# Design review: a minibinder for an actinomycete integrase

The target was an integrase from Actinomycetes, possibly a single domain of it. The binding site lay mainly on a largely helical stretch near its C-terminus.

Target sequence: MSSITPYQTKAGRRWQVQYTKPDGSRSRKRGFPTKAAATAWEQDQGHARRAGSWVDPAREKTTVSEIGTRWLAAQTHLKPSTAAVTDQAWRLRVKPMWGHREVGSLRPSEIQEWIASLNVSGSTARRAHACLAQVLDMAIADGCLVKNPARGLKLPRRSKAVKVYLTMEQVRAMADQCSVKSEIVWLLATSGIRWSELAGLQVRDLDLGRRRAHLQRAAVTVNGKVEIGTLKSHEARTVAIPRFVCNMLEPLIEGKPKSAWVWERVPGEPMKLQGSGSWFHGARDRAMAADPNFPRVTMHGLRHVAAGLLVSAGASVKVVQRQLGHSSAAMTLDVYADLFDGDLDAVADTMEEIHNGLGAVQSAVTQPKAA

Starting minibinder, 71 residues: MKKFKHKLTAEELEKMYKKQGLSYDIMLELFKYVLNGDEESYEKYKEKHPDEVEAFEKLAEEILEYFEKNR

Computed backbone of the complex, before any changes:
């Protein structure tokens, strides 16, 4: 199966190993300074084949950049926005740091240090890690690597909007600080609709006599421009609106065509996503100044406020799911995070520590926590 | 938030996800997306691994039923 033979170089006698790969093809490794070194290497290869951990010595020299280029080209199924984020993670984070490295040379500790050294948000760091991990998964599939050194690492917590809950009194306090558009604060905080869904409301969508809004489209701000999109069938829904909010909406639609936007930036155009310096940020800042216990809420955070108020009012899980337009039970779990908060975070951290400890020691053959 | 009698323990969660045929790694990955509100990553995972996400959705349904029954 293998042979060890001498050959001559300008620097003197060297030794080579001719061997059979697991697929039955022949290969060789040259340049051993002694017969003993060649023998030791040949024995290690034989041991690795029997253990199921063999990697072709030539393929071990494949660089992260070589695999990453193939991996990125294979991402043809991605939506344009996802493709852009994927390309950014590769081009800006992974390739500059790891692209020149041989895939077999990467150590988990180096990758952990790299993640910790990224001066970016936790979400950006996680995307960079996920990109590297997927590239190295492809290296495994291509026979260049046995175990993925990027898997099982401790990752930074995601940078996410702090979960903010407001009491009804705090919602009122913020709305009272609005010089304009206080009805938007109330509608978002009591109905749980998304900003883009609110911005996409037309007069025909409001049935205020029945205290309902029919959500059929979203007005999404992309690169400073508003794009109108039809909601998917599972997202299109009817939401309940409190009577007092309906009363605030009536003057906004009185005398308008059925096709008119409920809120317009200029005649004929829906609102854009509210940025810094907006009426919303002004009202929030005044509410925070008036009450040291008033949390820093965002426009998107008012949807979470609505979820909390629904639960506090005794709404069933099904009512919450329907009102928020959750297509899946998994998305509704976040509404009940208080039943996980602290306890579940500690459990998840403990499970992750066990996984990382076992995964750092174990080969790819056995998952540490696979039941 | 409204008082609930029982919080979900790790042992209860383990029984639930094993019943659905999920591995620890898959369960943990999907929980990270969901509890951080990362809908984009969740939908991306669903496109690649629809059978794993279907099992996770059944897990989520069971957890939500648990909370509803233990109000």
């Amino acid at each position: 199966m293998s042979s060890i033979t001498p050959y001559q170089t300008k620097a003197g006698r060297r030794w080579q190993v001719q061997y059979t790969k697991p697929d039955g093809s022949r290969s060789r490794k040259r340049g051993f300074p002694t017969k003993a070194a060649a023998t030791a290497w040949e024995q290690d290869q034989g041991h690795a084949r029997r253990a199921g951990s063999w990697v072709d010595p030539a393929r071990e020299k494949t660089t992260v950049s070589e695999i990453g280029t193939r991996w990125l080209a294979a991402q043809t199924h991605l939506k344009p926005s996802t493709a852009a984020v994927t390309d950014q993670a590769w081009r800006l984070r992974v390739k500059p740091m790891w692209g020149h490295r041989e895939v077999g040379s990467l150590r988990p500790s180096e990758i952990q240090e790299w993640i910790a050294s990224l001066n970016v948000s936790g979400s950006t760091a996680r995307r960079a890690h996920a990109c590297l991990a997927q590239v190295l998964d492809m290296a495994i599939a291509d026979g260049c690597l046995v175990k993925n050194p990027a898997r099982g690492l401790k990752l930074p917590r995601r940078s996410k909007a702090v979960k903010v809950y407001l009491t009804m009194e705090q919602v009122r306090a913020m709305a009272d600080q609005c010089s304009v558009k206080s009805e938007i604060v109330w509608l978002l905080a009591t109905s749980g609709i998304r900003w883009s869904e609110l911005a996409g409301l037309q007069v025909r969508d409001l049935d205020l006599g029945r205290r309902r809004a029919h959500l059929q489209r979203a007005a999404v701000t992309v690169n400073g421009k508003v794009e109108i999109g039809t909601l998917k069938s599972h997202e299109a829904r009817t939401v309940a609106i409190p009577r007092f909010v309906c009363n605030m909406l009536e003057p906004l639609i009185e005398g308008k065509p059925k096709s008119a936007w409920v809120w317009e930036r200029v005649p004929g155009e829906p609102m854009k996503l509210q940025g810094s310096g907006s009426w919303f940020h002004g009202a929030r800042d005044r509410a925070m100044a008036a009450d040291p216990n008033f949390p820093r809420v965002t426009m998107h955070g008012l949807r979470h406020v609505a979820a909390g108020l629904l639960v506090s009012a005794g709404a069933s899980v099904k009512v919450v799911q329907r009102q928020l337009g959750h297509s899946s039970a998994a998305m509704t779990l976040d509404v009940y995070a208080d039943l996980f908060d602290g306890d579940l975070d500690a459990v998840a951290d403990t499970m992750e520590e066990i996984h990382n400890g076992l995964g750092a020691v174990q080969s790819a053959v056995t998952q540490p926590k696979a039941a | 938030m409204k008082k609930f009698k029982h919080k979900l323990t790790a042992e209860e969660l383990e029984k639930m996800y094993k019943k659905q045929g999920l591995s620890y790694d898959i369960m943990l990955e999907l929980f990270k997306y969901v509890l951080n509100g990362d809908e984009e990553s969740y939908e991306k995972y669903k496109e690649k691994h629809p059978d794993e996400v279907e099992a996770f959705e059944k897990l989520a349904e069971e957890i939500l039923e648990y909370f509803e029954k233990n109000r």

Every structure and outcome here was computed, not measured. A script chose the substitutions, and each mutant was built from and compared with the incumbent, the best design up to that point. Residues cited with numbers up to 71 are the binder's, and all others are the target's.

## Helices 1 and 3

The first mutant changed Glu39, which lay against target Met331, to Lys. It was predicted to engage the target less tightly than the starting design and was dropped. Lys39 only grazed Met331, the binder shifted, and Lys32 lost its salt bridge to target Glu352. The reversed charge may have suited this surface poorly.

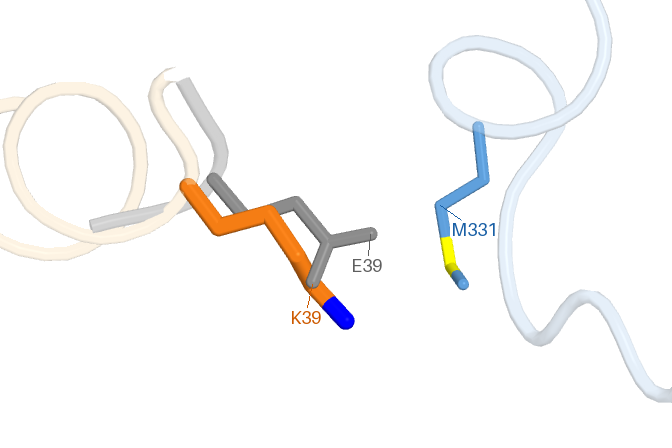
Glu39 to Lys beside target Met331, with the old side chain gray, the new one orange and the target blue. Each close-up shows one of several predicted models, with close polar atoms joined by dashes; a bond that most other predictions lack is treated as absent in the text.

Ala10, in slight contact with target Met351, was changed to Asn. The complex was expected to form about as readily, so the incumbent stayed. Asn10 hydrogen-bonded to target Asp343, a gain perhaps offset by losing the Lys32 salt bridge and Tyr24's contact with Met351.

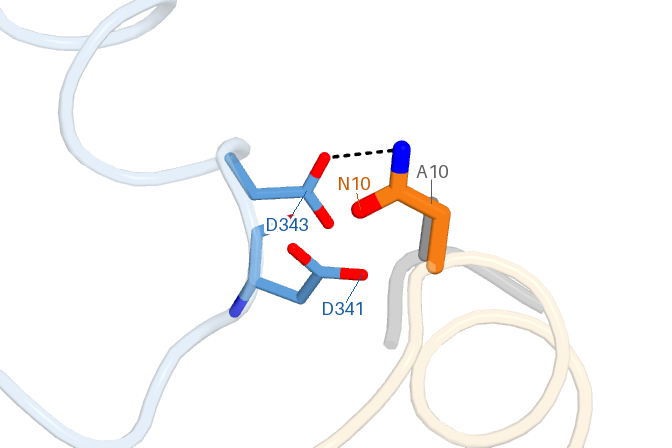
Ala10 to Asn, with target Asp341 and Asp343.

Glu47 to Asp shortened a side chain that had no stable contact with the target. The modelled interaction roughly matched the incumbent's, and Glu47 was retained. Asp47 also stayed clear of the target and had the same charge, which probably explained the indifference.

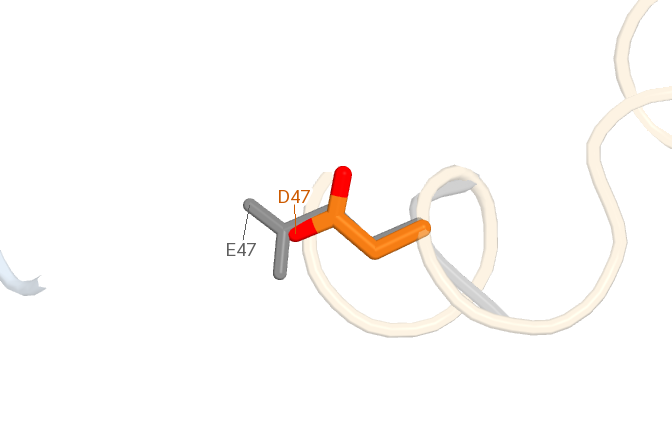
Glu47 to Asp, with no target residue near enough to draw.

## Around target Ala330 and the interface rim

Glu39 to Gln was paired with Phe56 to Tyr, where the old residues touched target Met331 and Ala330, respectively. Per the model, binding moved sharply downward, and both were discarded. The binder could not be placed reliably, so contacts offered no explanation and neither substitution could be singled out.

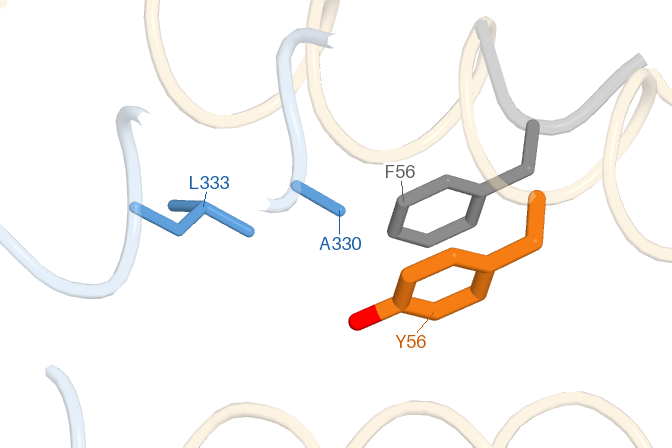
Phe56 to Tyr, with target Ala330 and Leu333.

Met27 to Phe came with Val34 to Ala. Met27 had no stable target contact, while Val34 rested on target Ala330 and Leu333. Predicted affinity improved greatly, and this mutant became the incumbent. Phe27 also lacked a stable contact, and Ala34 kept only Ala330. A smaller residue at 34 may have let the helices settle together, or Phe27 may have firmed up the binder's fold, but the effects were not separated.

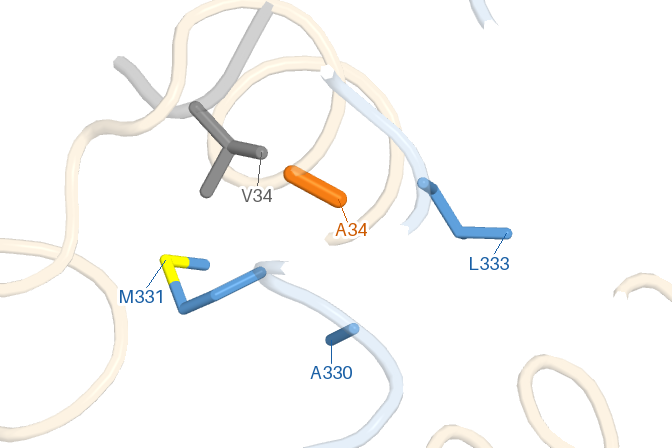
Val34 to Ala, with target Ala330, Met331 and Leu333.

The next mutant combined Leu13 to Phe with Arg71 to Phe. Leu13 had brushed target Phe340 and Leu344, and Arg71 had hydrogen-bonded to the backbone of target Ala315. This binder was predicted to engage far less tightly and was set aside. No trustworthy pose emerged. A phenyl ring cannot replace arginine's hydrogen bonding, but added bulk at 13 was also a possible cause.

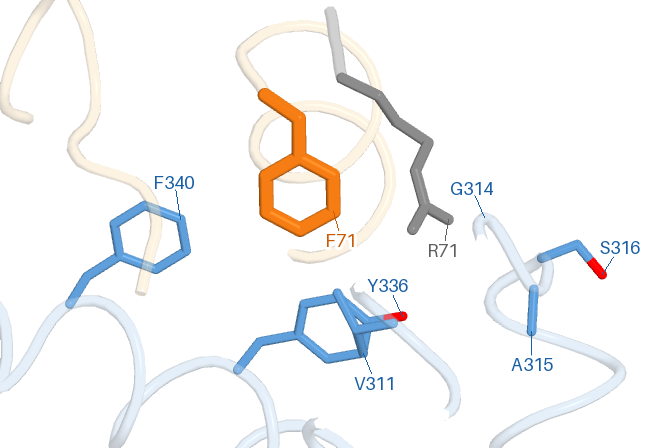
Arg71 to Phe, with target residues including Gly314, Ala315 and Ser316.

Asn36 to Thr accompanied Glu57 to Val. Asn36 had skimmed target Arg158, while Glu57 lay on Ser328 and hydrogen-bonded to the Ala329 backbone. The complex was expected to form much less readily, and neither substitution was kept. The binding geometry was uncertain. Valine's inability to make that hydrogen bond was a plausible cause, though it was not tested alone.

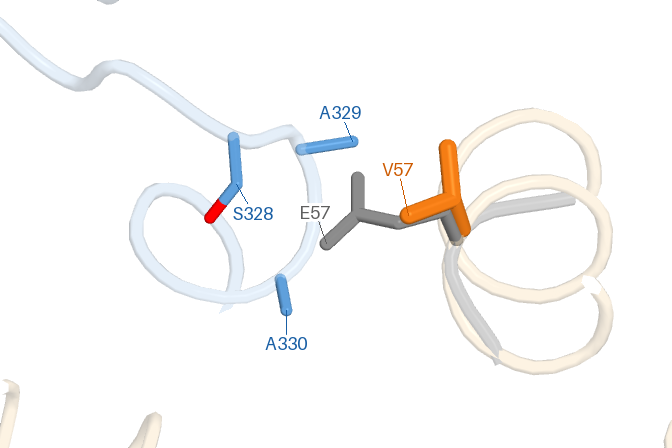
Glu57 to Val, overlaid on the earlier pose, with target Ser328, Ala329 and Ala330.

Leu13 to Tyr altered only the residue that lightly touched target Phe340 and Leu344. The computed interaction was far weaker than the incumbent's, so Leu13 stayed. Tyr13 reached target Val347 and Met351, while Phe56 lost Leu333 and Ala60 lost Ala330. An aromatic ring here may have disturbed packing elsewhere, which would also fit the mutant containing Phe13.

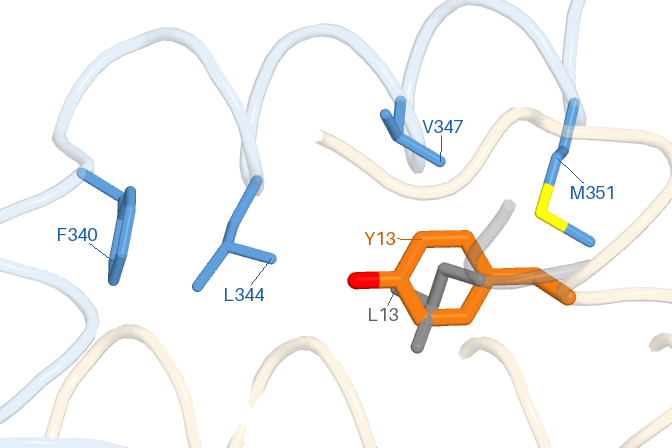
Leu13 to Tyr, with target Phe340, Leu344, Val347 and Met351.

## The ends of helices 2 and 4

Glu68, which sat against target Ser316 and Val317, became Asp. Modelled binding moved neither clearly up nor down, and the incumbent stood. Asp68 kept both contacts and added a hydrogen bond to the Val317 backbone, suggesting that either acid could fit.

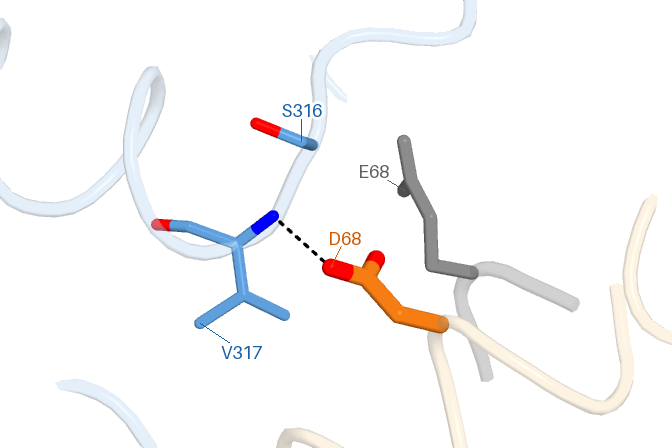
Glu68 to Asp, with target Ser316 and Val317.

Ala34 to Val was combined with Gly37 to Asn. Ala34 had contacted target Ala330, and Gly37, in a loop, had just reached Met331 and Asp334. Predicted affinity was greatly reduced, and the pair was rejected. Val34 met Ala330, Leu333 and Asp334, Asn37 grazed Asp334, and the binder shifted, taking Leu28 off target Ala348. This again suggested a preference for a small residue at 34, although losing the flexible glycine could also have been responsible.

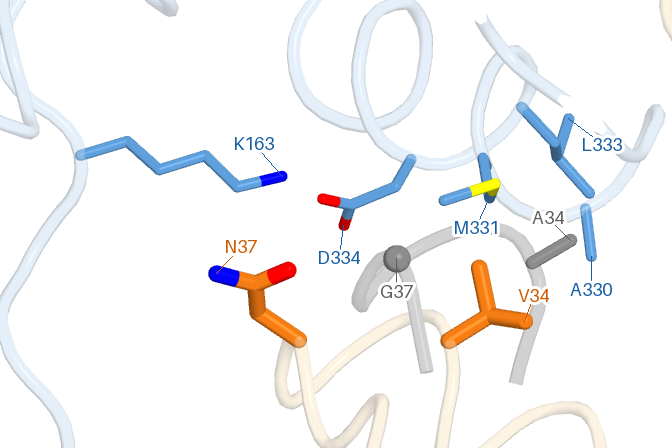
Ala34 to Val and Gly37 to Asn, with target Lys163, Ala330, Met331, Leu333 and Asp334.

Phe67 to Ile replaced a ring nestled against target Tyr336, Leu339 and Phe340. The mutant was predicted to engage about as tightly as the incumbent and was not adopted. In a shifted pose, Ile67 kept Tyr336 and Leu339 and traded Phe340 for Val317. An aromatic ring was apparently not essential.

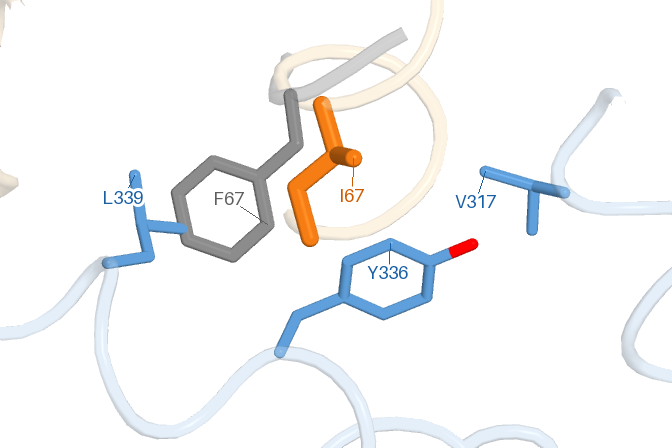
Phe67 to Ile, with target Val317, Tyr336 and Leu339.

Phe67, on that same patch, was then changed to Gln. The complex was expected to form far less readily, so Phe67 remained. Gln67 touched target Tyr336 and Leu339 but not Phe340. Since isoleucine had also lost Phe340 at no evident cost, the likelier problem was a polar amide among hydrophobic neighbors.

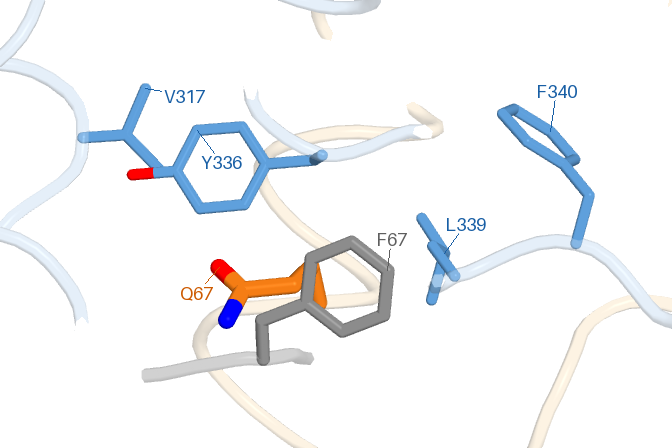
Phe67 to Gln, with target Val317, Tyr336, Leu339 and Phe340.

## The patches around target Leu333 and Met351

Leu35 to Ile came with Phe56 to Trp. Leu35 had made glancing contacts, including with target Ala337 and Phe340, and Phe56 had rested on Ala330 and Leu333. The modelled interaction was much weaker, and the incumbent held. Ile35 met target Leu333, Ala337, Leu344 and Asp345, Trp56 kept only Leu333, and in the shifted pose Ala60 left Ala330 and Leu333. Either the branching of isoleucine or the bulk of tryptophan may have upset the fit.

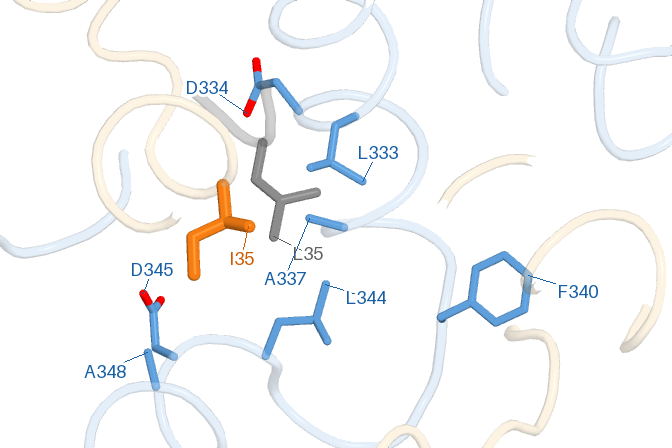
Leu35 to Ile, with target residues including Leu333, Ala337, Leu344 and Asp345.

Tyr24 to Phe was paired with Ala60 to Ile. Tyr24 had touched target Met351, while Ala60 sat against Ala329, Ala330 and Leu333. Per the model, binding moved steeply downward, and neither was carried forward. Phe24 added target Glu352 and His355, and Ile60 kept alanine's partners, but the binder moved and both Phe56 and Ile63 lost Leu333. Ile60 may have acted as a wedge, though the missing hydroxyl at 24 could not be ruled out.

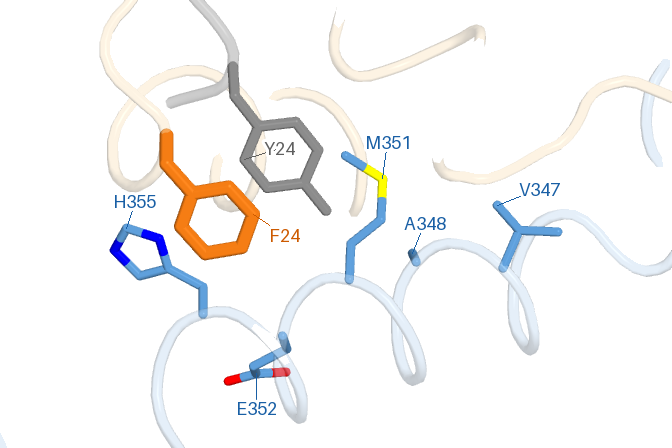
Tyr24 to Phe, with target residues including Met351, Glu352 and His355.

Ala10 to Asn was tried again, now alongside Phe27 and Ala34, in an incumbent whose Ala10 had no stable target contact. Predicted affinity improved, and the mutant became the incumbent. Asn10 hydrogen-bonded to target Thr350 and the Asp341 backbone and lay against Val347 and Thr350, while Leu13 gained Met351. The same substitution had earlier been neutral, so the intervening changes probably positioned the amide for better partners.

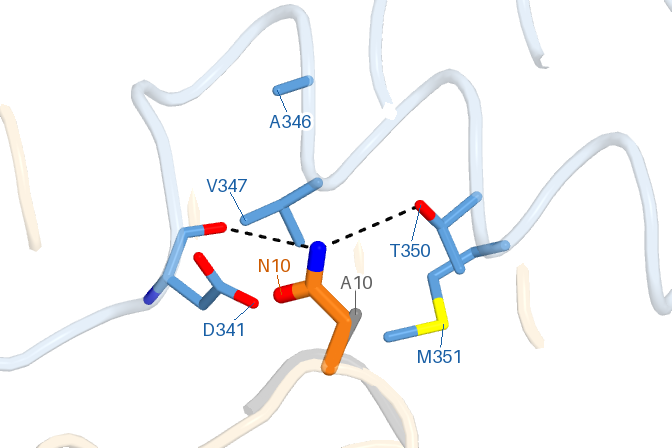
Ala10 to Asn, with target Asp341, Ala346, Val347, Thr350 and Met351.

Ala60, tucked against target Ala329 and Leu333, was changed to Leu. This binder was predicted to engage far less tightly than the incumbent, and Ala60 was kept. No reliable pose was available to show why, but crowding would fit both this result and that of the mutant containing Ile60.

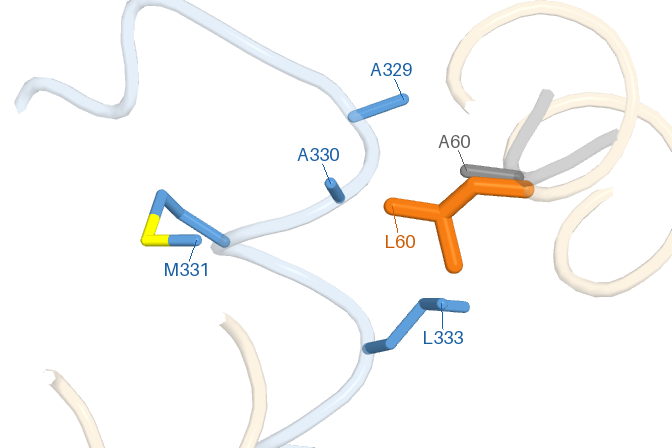
Ala60 to Leu, overlaid on the earlier pose, with target Ala329, Ala330, Met331 and Leu333.

## The interface as a whole

The best design carried Ala10 to Asn, Met27 to Phe and Val34 to Ala. It was predicted to bind far better than the start, with a confidently modelled interface.

Final sequence: MKKFKHKLTNEELEKMYKKQGLSYDIFLELFKYALNGDEESYEKYKEKHPDEVEAFEKLAEEILEYFEKNR

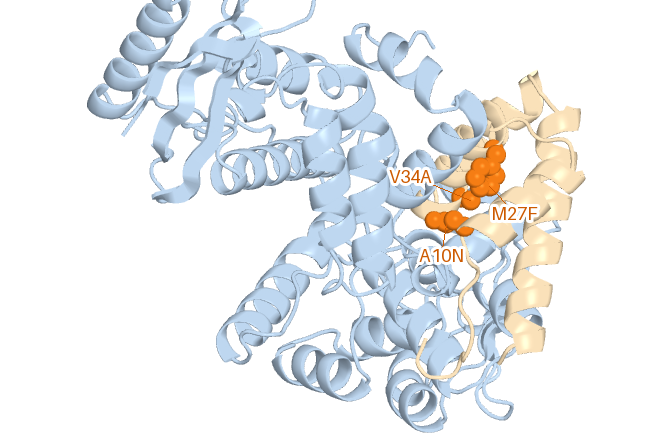
The final complex, with the target pale blue, the binder pale orange and side chains that differ from the start as orange spheres.

The predictions favored a closely fitted hydrophobic center. Binder Phe31, Leu35, Phe56, Ile63 and Leu64 covered the surface around target Leu333 and Phe340, while Leu13, Tyr24, Phe27 and Leu28 gathered around Met351. Near target Ala330 and Leu333, alanine was favored at 60 and probably at 34. Position 67 called for a hydrophobic side chain, with Phe and Ile about equal.

At the edges, the models favored Asn10 when it could reach target Asp341 and Thr350, and accepted either acid at 68. The hydrogen bonds from Glu57 and Arg71 to the target backbone looked worth preserving, though neither residue was changed alone.

The predictions argued against Lys at 39, Gln at 67, an aromatic ring at 13 and added bulk at 60. Larger rings at 56 were also suspect, but appeared only in double mutants. New local contacts were no guarantee of better predicted binding, particularly when packing on target Leu333 was lost.